The target is a tail-collar fiber protein from Brevibacillus, or possibly one domain of it. Its binding site consists mostly of β-strands, including one near the C-terminus that is rich in acidic and aromatic residues.

Target sequence: MAQITTLHARNSYAKALGGDGSFPRVVSLAFGDGGHDPSNVTKDKPIPATQTDLFRRVATLPVEGKSYPADGVVRFSVKLIRDKIPGNAFSEAAIVDDQGKALAIQTFGLKTISPNEEFYYDWEELI

The starting design is a 65-residue minibinder whose first strand pairs with that target strand, backbone to backbone.

Starting sequence: MKIRIRFIMRAKNPDTGTYDITVLDVDEDGNPYEAYIIAKDEKEFQKIYDKIDKNTDPSFVDELN

All structures and binding outcomes here are computed, and none comes from an experiment. Each candidate is made from, and compared with, the best design so far, called the baseline.

Binder P32, in the third strand, rests against target M1. Should we expect P32→F to leave binding intact, or change it? Leave it intact, by prediction. F32 still touches target M1, while the pose shifts and binder R6 loses its salt bridge to target E124. The larger ring brings no evident net benefit, so proline stays.

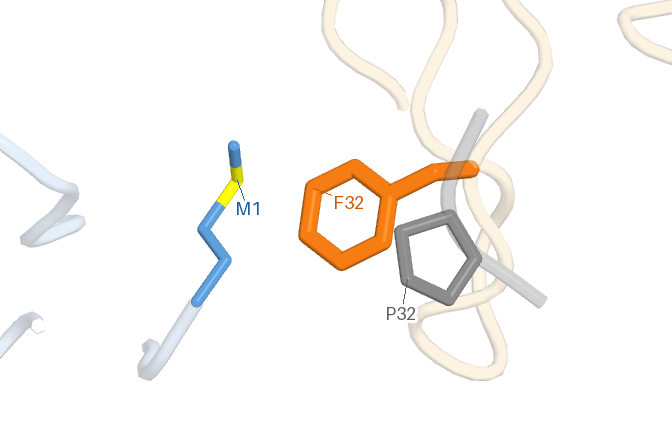
P32→F beside target M1, with the old binder laid onto the new pose; the old side chain is gray, the new one orange and target residues blue. The close-ups each come from a single predicted structure, whose polar contacts are dashed; a bond that most other predictions lack is treated as absent in the text.

In the binder's first strand, F7 contacts target A93, F108, Y121, D122 and W123. Is predicted binding impaired by F7→R? Yes, it is impaired. The candidate cannot be placed reliably on the target, so its contacts are unknown. A charged group is probably costly in such aromatic surroundings.

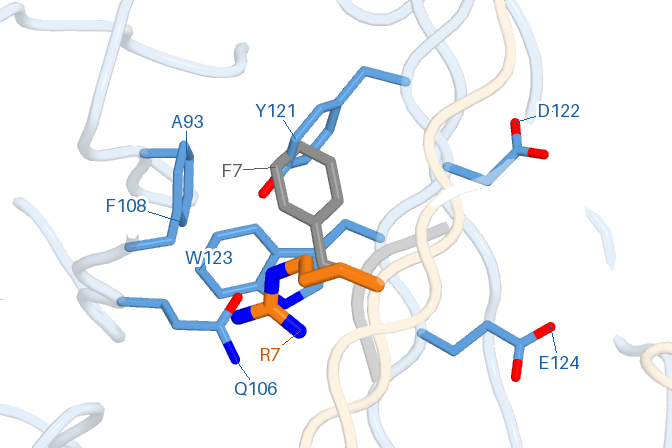
F7→R with target A93, F108, Y121 and W123.

Binder I8 makes a backbone hydrogen bond with target D122. Which better describes the I8→T candidate, a stronger binder than the baseline or a weaker one? Neither; it is predicted to bind equivalently. T8 keeps the bond, as seems reasonable for a main-chain contact and a swap between β-branched residues, both suited to strands.

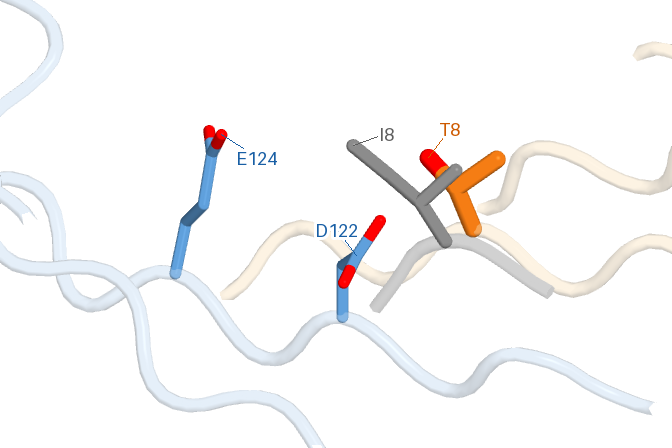
I8→T near target D122 and E124.

D15, in a binder loop, hydrogen-bonds to target N116. In what direction, if any, would D15→L move binding? The prediction stays put. L15 has no lasting contact with the target, which suggests that the lost bond contributes little.

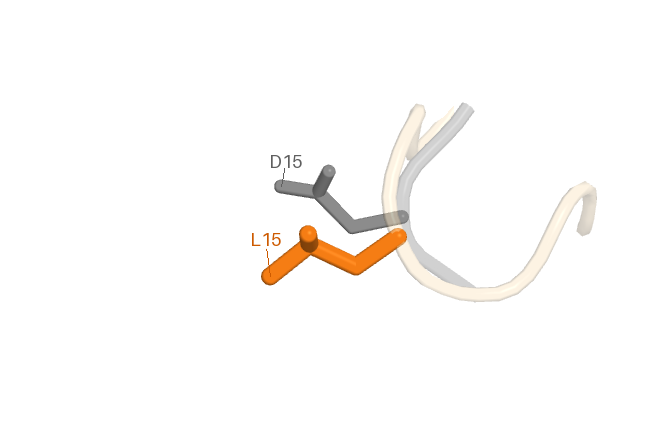
D15→L, with the old binder laid onto the new pose and no target residue near enough to draw.

The baseline still has F7 lying against target A93, F108, Y121, D122 and W123. Would F7→T tighten or loosen the grip? Tighten it greatly, in the model, and this candidate becomes the baseline. T7 touches target Y121 and hydrogen-bonds to target Q106, while binder Y49 gains contact with target R75. Phenylalanine may have crowded a space that a small, uncharged side chain fits well. Touching more residues need not mean fitting better.

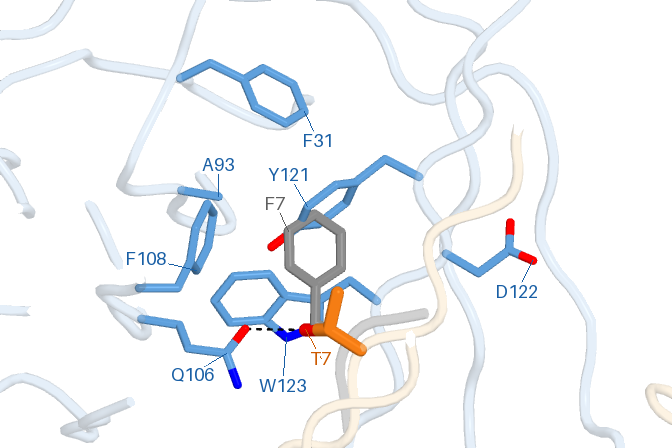
F7→T among target Q106, F108, Y121 and W123.

Binder R4 pairs its backbone with target L126 and also lies against that residue. Should we expect R4→N to preserve binding, or change it? Change it, for the worse, according to the prediction. N4 retains the backbone bond but loses the packing, probably because asparagine lacks arginine's long hydrocarbon stem.

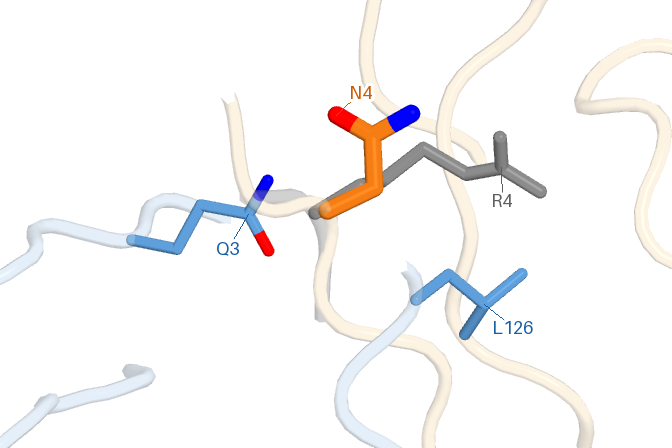
R4→N near target Q3 and L126.

Binder T7 bonds to target Q106 and touches target Y121. Does T7→S impair binding? No, predicted binding is preserved. S7 hydrogen-bonds to both residues and still sits against the tyrosine. A small side chain with a hydroxyl seems sufficient, with or without threonine's methyl. The baseline keeps T7.

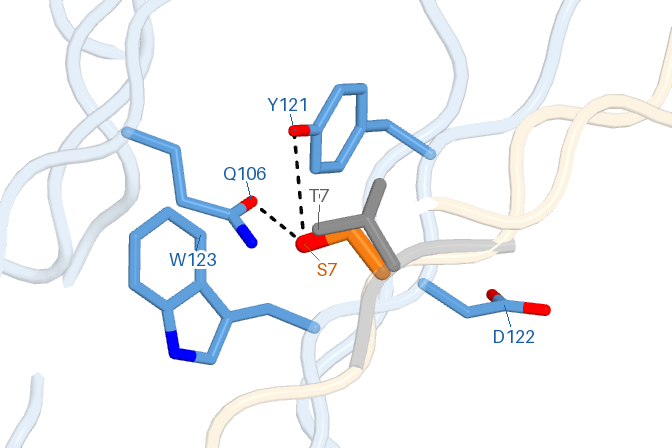
T7→S with target Q106, Y121, D122 and W123.

First-strand binder residue I5 contacts target Q3 and W123, and its backbone bonds to that glutamine. Is the I5→V candidate a stronger or a weaker binder than the baseline? A weaker one, as computed. V5 keeps the same partners, but binder V26 parts from target Q3, and binder Y49 from target R75. With one carbon fewer, valine may fill the space less snugly.

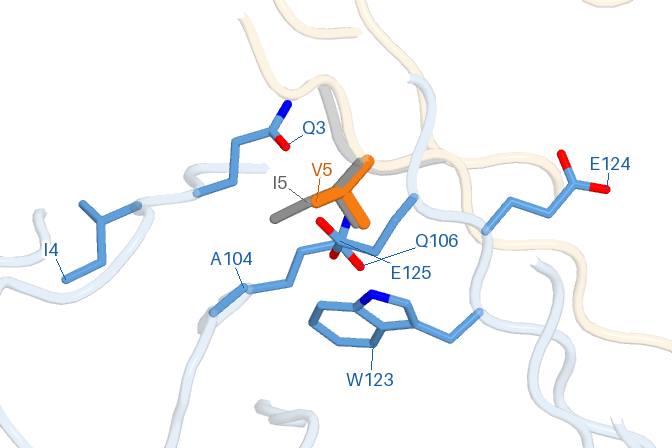
I5→V among target Q3, A104, Q106 and W123.

Further along that strand, binder M9 reaches target F108, K111, F119 and Y121. Which way, if any, would M9→V move predicted binding? Downward. V9 retains target F119 and Y121 but loses F108 and K111. Methionine's length and flexibility probably let it span this largely aromatic patch as a short, branched residue cannot.

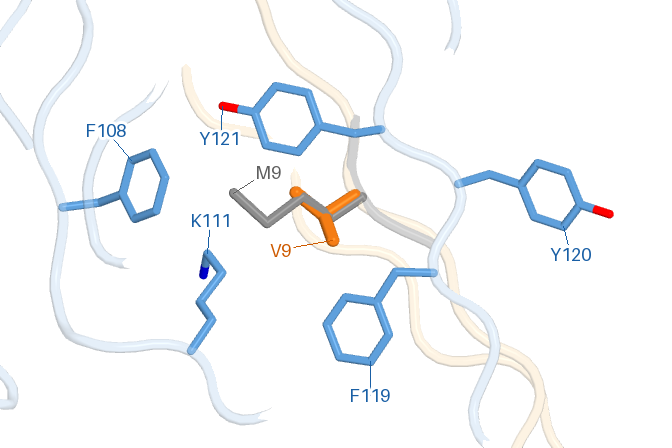
M9→V with target F108, K111, F119 and Y121.

In the current baseline, binder P32 only grazes target M1. Would P32→L tighten or loosen the modelled grip? Loosen it. L32 does settle against target M1, but binder I5 loses its bond to target Q3, and binder L24 its contact with target F108. The local gain may come at the expense of the fit nearby.

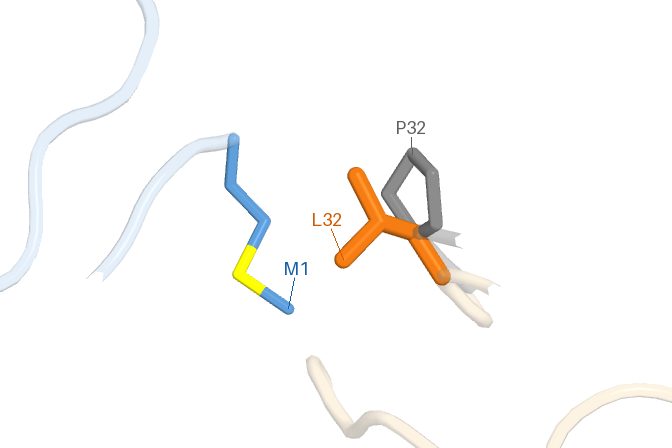
P32→L beside target M1.

Binder R4 meets target L126 through both backbone pairing and packing. Should we expect R4→W to leave binding as it is, or change it? Change it, much for the worse, by prediction. W4 keeps both kinds of contact, so these do not explain the large drop. The bulky ring or the loss of positive charge near an acidic target strand could be responsible.

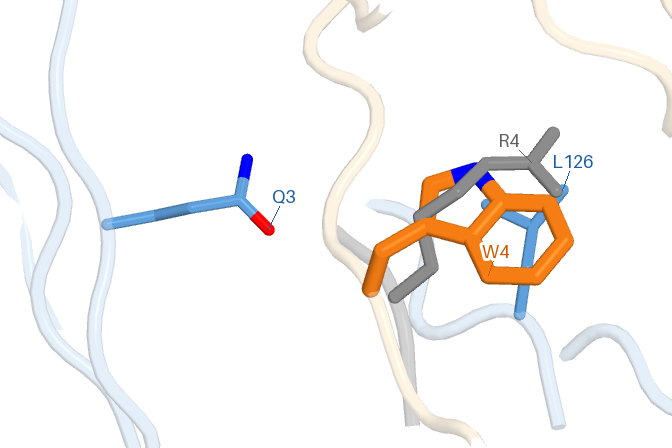
R4→W near target Q3 and L126.

P14, in the loop after the binder's first strand, touches target N116. Is binding impaired by P14→L? Not at all; it is predicted to be enhanced, and L14 joins T7 in the baseline. Leucine lies against target N116 and E118 and forms a backbone hydrogen bond with the asparagine. Proline has no amide hydrogen and restricts the chain, so replacing it plausibly lets the strand pairing extend.

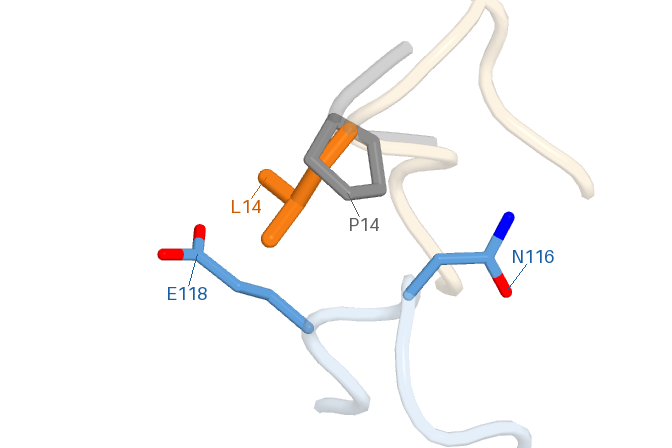
P14→L with target N116 and E118.

Binder R10 pairs with the backbone of target Y120, rests against that residue and forms a salt bridge with target D122. Which describes the R10→Y candidate, stronger than the baseline or weaker? Stronger, as modelled, and Y10 is carried forward. It keeps the contacts with target Y120 and gives up the salt bridge, while binder T22 gains a hydrogen bond and packing with target K111. Contact between the aromatic rings may more than repay the lost charge pair.

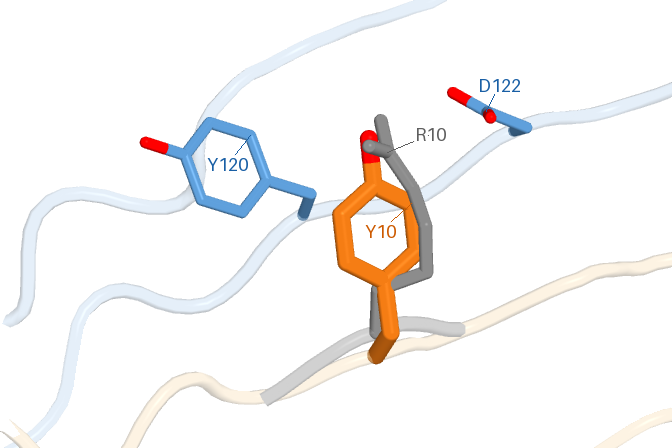
R10→Y beside target Y120 and D122.

Binder I5 still nestles against target Q3 and W123. In what direction, if any, would I5→R move binding? Downward, the prediction says. R5 adds contacts with target A104 and Q106, a hydrogen bond to target T5 and a salt bridge with target E125, but loses the backbone bond to target Q3. The additions may not cover the cost of partly burying a long, charged side chain.

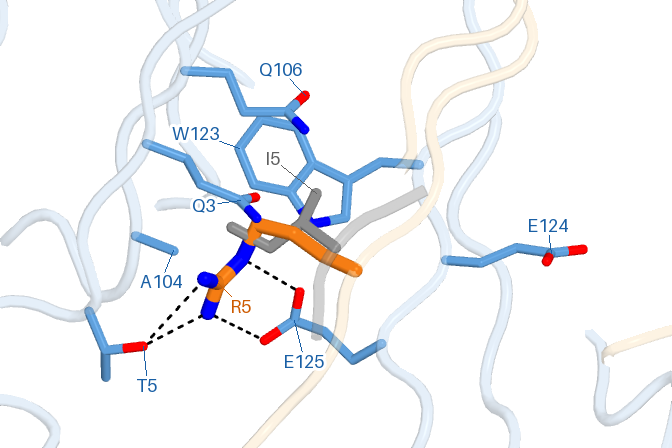
I5→R among target Q3, T5, W123 and E125.

V26, in the binder's second strand, contacts target M1 and Q3. Would V26→T tighten or loosen the predicted grip? Neither, likely. The similarly shaped T26 keeps both contacts and hydrogen-bonds to target Q3, while binder I5 loses its own bond to that residue. The exchange may simply cancel out, and valine stays.

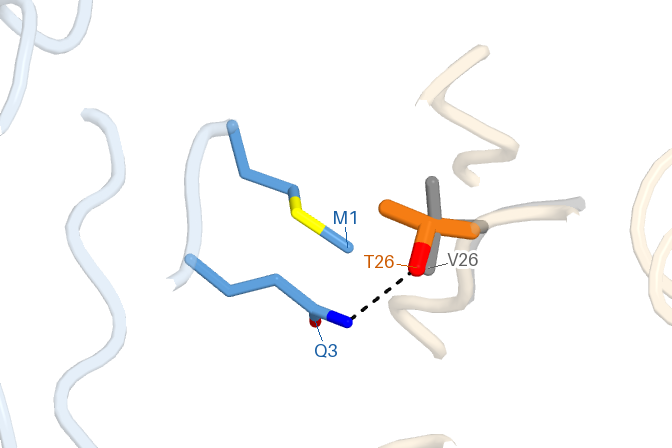
V26→T with target M1 and Q3.

Binder R6 engages target E124 through backbone pairing, packing and a salt bridge, although it sits near the like charge of target R75. Should we expect R6→Y to leave binding intact, or change it? Change it, with a large predicted loss. Y6 keeps the pairing and packing but cannot form the salt bridge, and binder Y49 loses its hold on target R75. Arginine's attraction to the glutamate apparently outweighs any nearby repulsion.

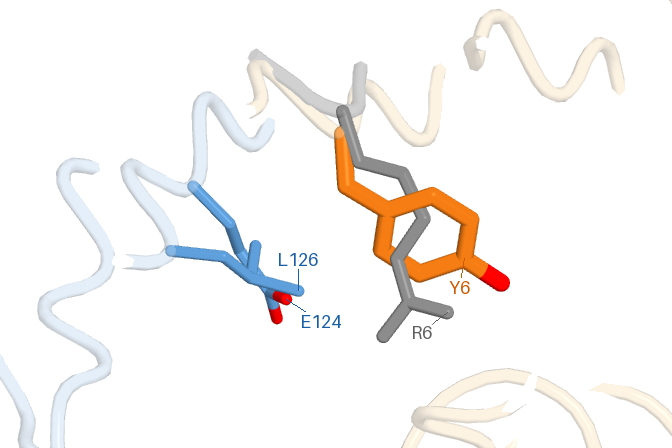
R6→Y near target E124 and L126.

With L14 and Y10 now in the baseline, binder R4 still pairs with and leans on target L126. Is binding impaired by R4→N in this setting? Yes, it is again computed to be impaired. N4 keeps only the backbone bond. The same result in two backgrounds suggests that arginine's side chain itself contributes.

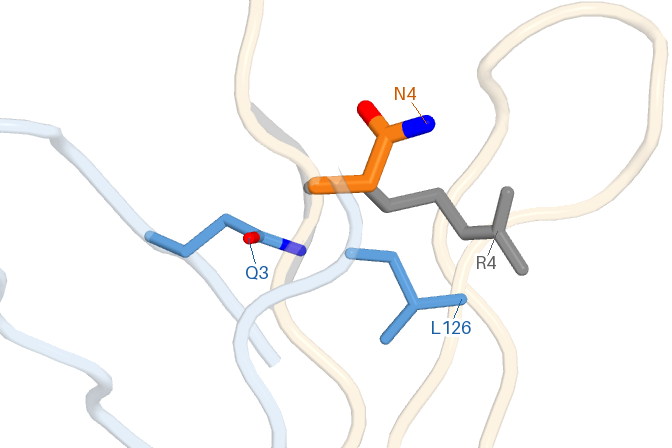
R4→N with target Q3 and L126.

At the binder's N-terminus, M1 touches target Y13 and I127. Is the M1→V candidate stronger or weaker than the baseline? Neither; its expected binding is about equal. V1 loses those contacts and merely brushes target L17. Chain ends are often mobile, which may be why this packing counts for little, and the baseline is unchanged.

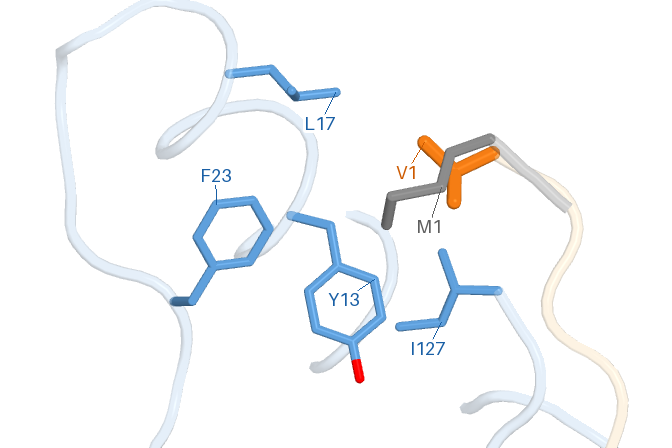
Binder M1→V among target Y13, L17, F23 and I127.

Binder R6 retains its backbone bond, packing and salt bridge with target E124. Which way, if any, would R6→V move binding? Downward, in the model. V6 keeps the backbone bond, but its packing moves to target L126 and the salt bridge is gone. Valine suits a strand well, so the missing charge is a likely cause, as it is with tyrosine.

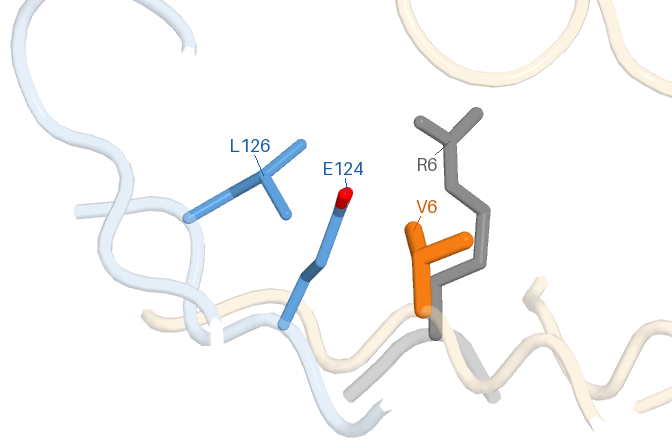
R6→V beside target E124 and L126.

The best design of the series carries F7→T + R10→Y + P14→L. It is predicted to bind far better than the starting design, and its interface is modelled with confidence.

Final sequence: MKIRIRTIMYAKNLDTGTYDITVLDVDEDGNPYEAYIIAKDEKEFQKIYDKIDKNTDPSFVDELN

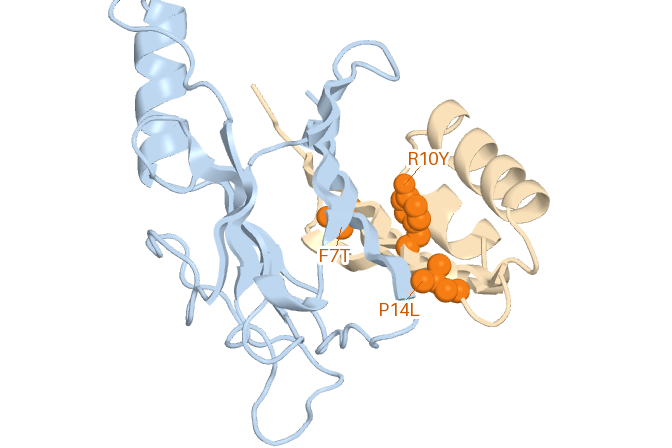
The whole final complex, with the target pale blue, the binder pale orange and the side chains of F7→T + R10→Y + P14→L as orange spheres.

The predictions favor a binder built around strand pairing, with the backbones of binder positions 4, 6, 8, 10, 12 and 14 bonded to target L126, E124, D122, Y120, E118 and N116, respectively. Along this row they prefer arginine at 4, lying against target L126, and arginine at 6, forming a salt bridge with target E124. Tyrosine does better than arginine at 10, beside target Y120, and leucine does better than proline at 14, where the pairing can continue.

On the other face of the binder strand, the predictions favor a close match in size: isoleucine at 5 against target Q3 and W123, a small hydroxyl-bearing threonine or serine at 7 for target Q106, and a long, flexible methionine at 9 for the patch around target F108, F119 and Y121. Binder positions 1, 8, 15 and 26 tolerate the one substitution tried at each.

The predictions argue against arginine at binder position 5 or 7, phenylalanine at 7, shortening 5 or 9 to valine, and replacing the arginines at 4 and 6, especially with aromatic residues. A larger hydrophobic residue at 32 is neutral at best. Extra contacts alone are a poor guide to predicted binding here, and each side chain seems to do best when its size and charge suit the space beside the paired strands.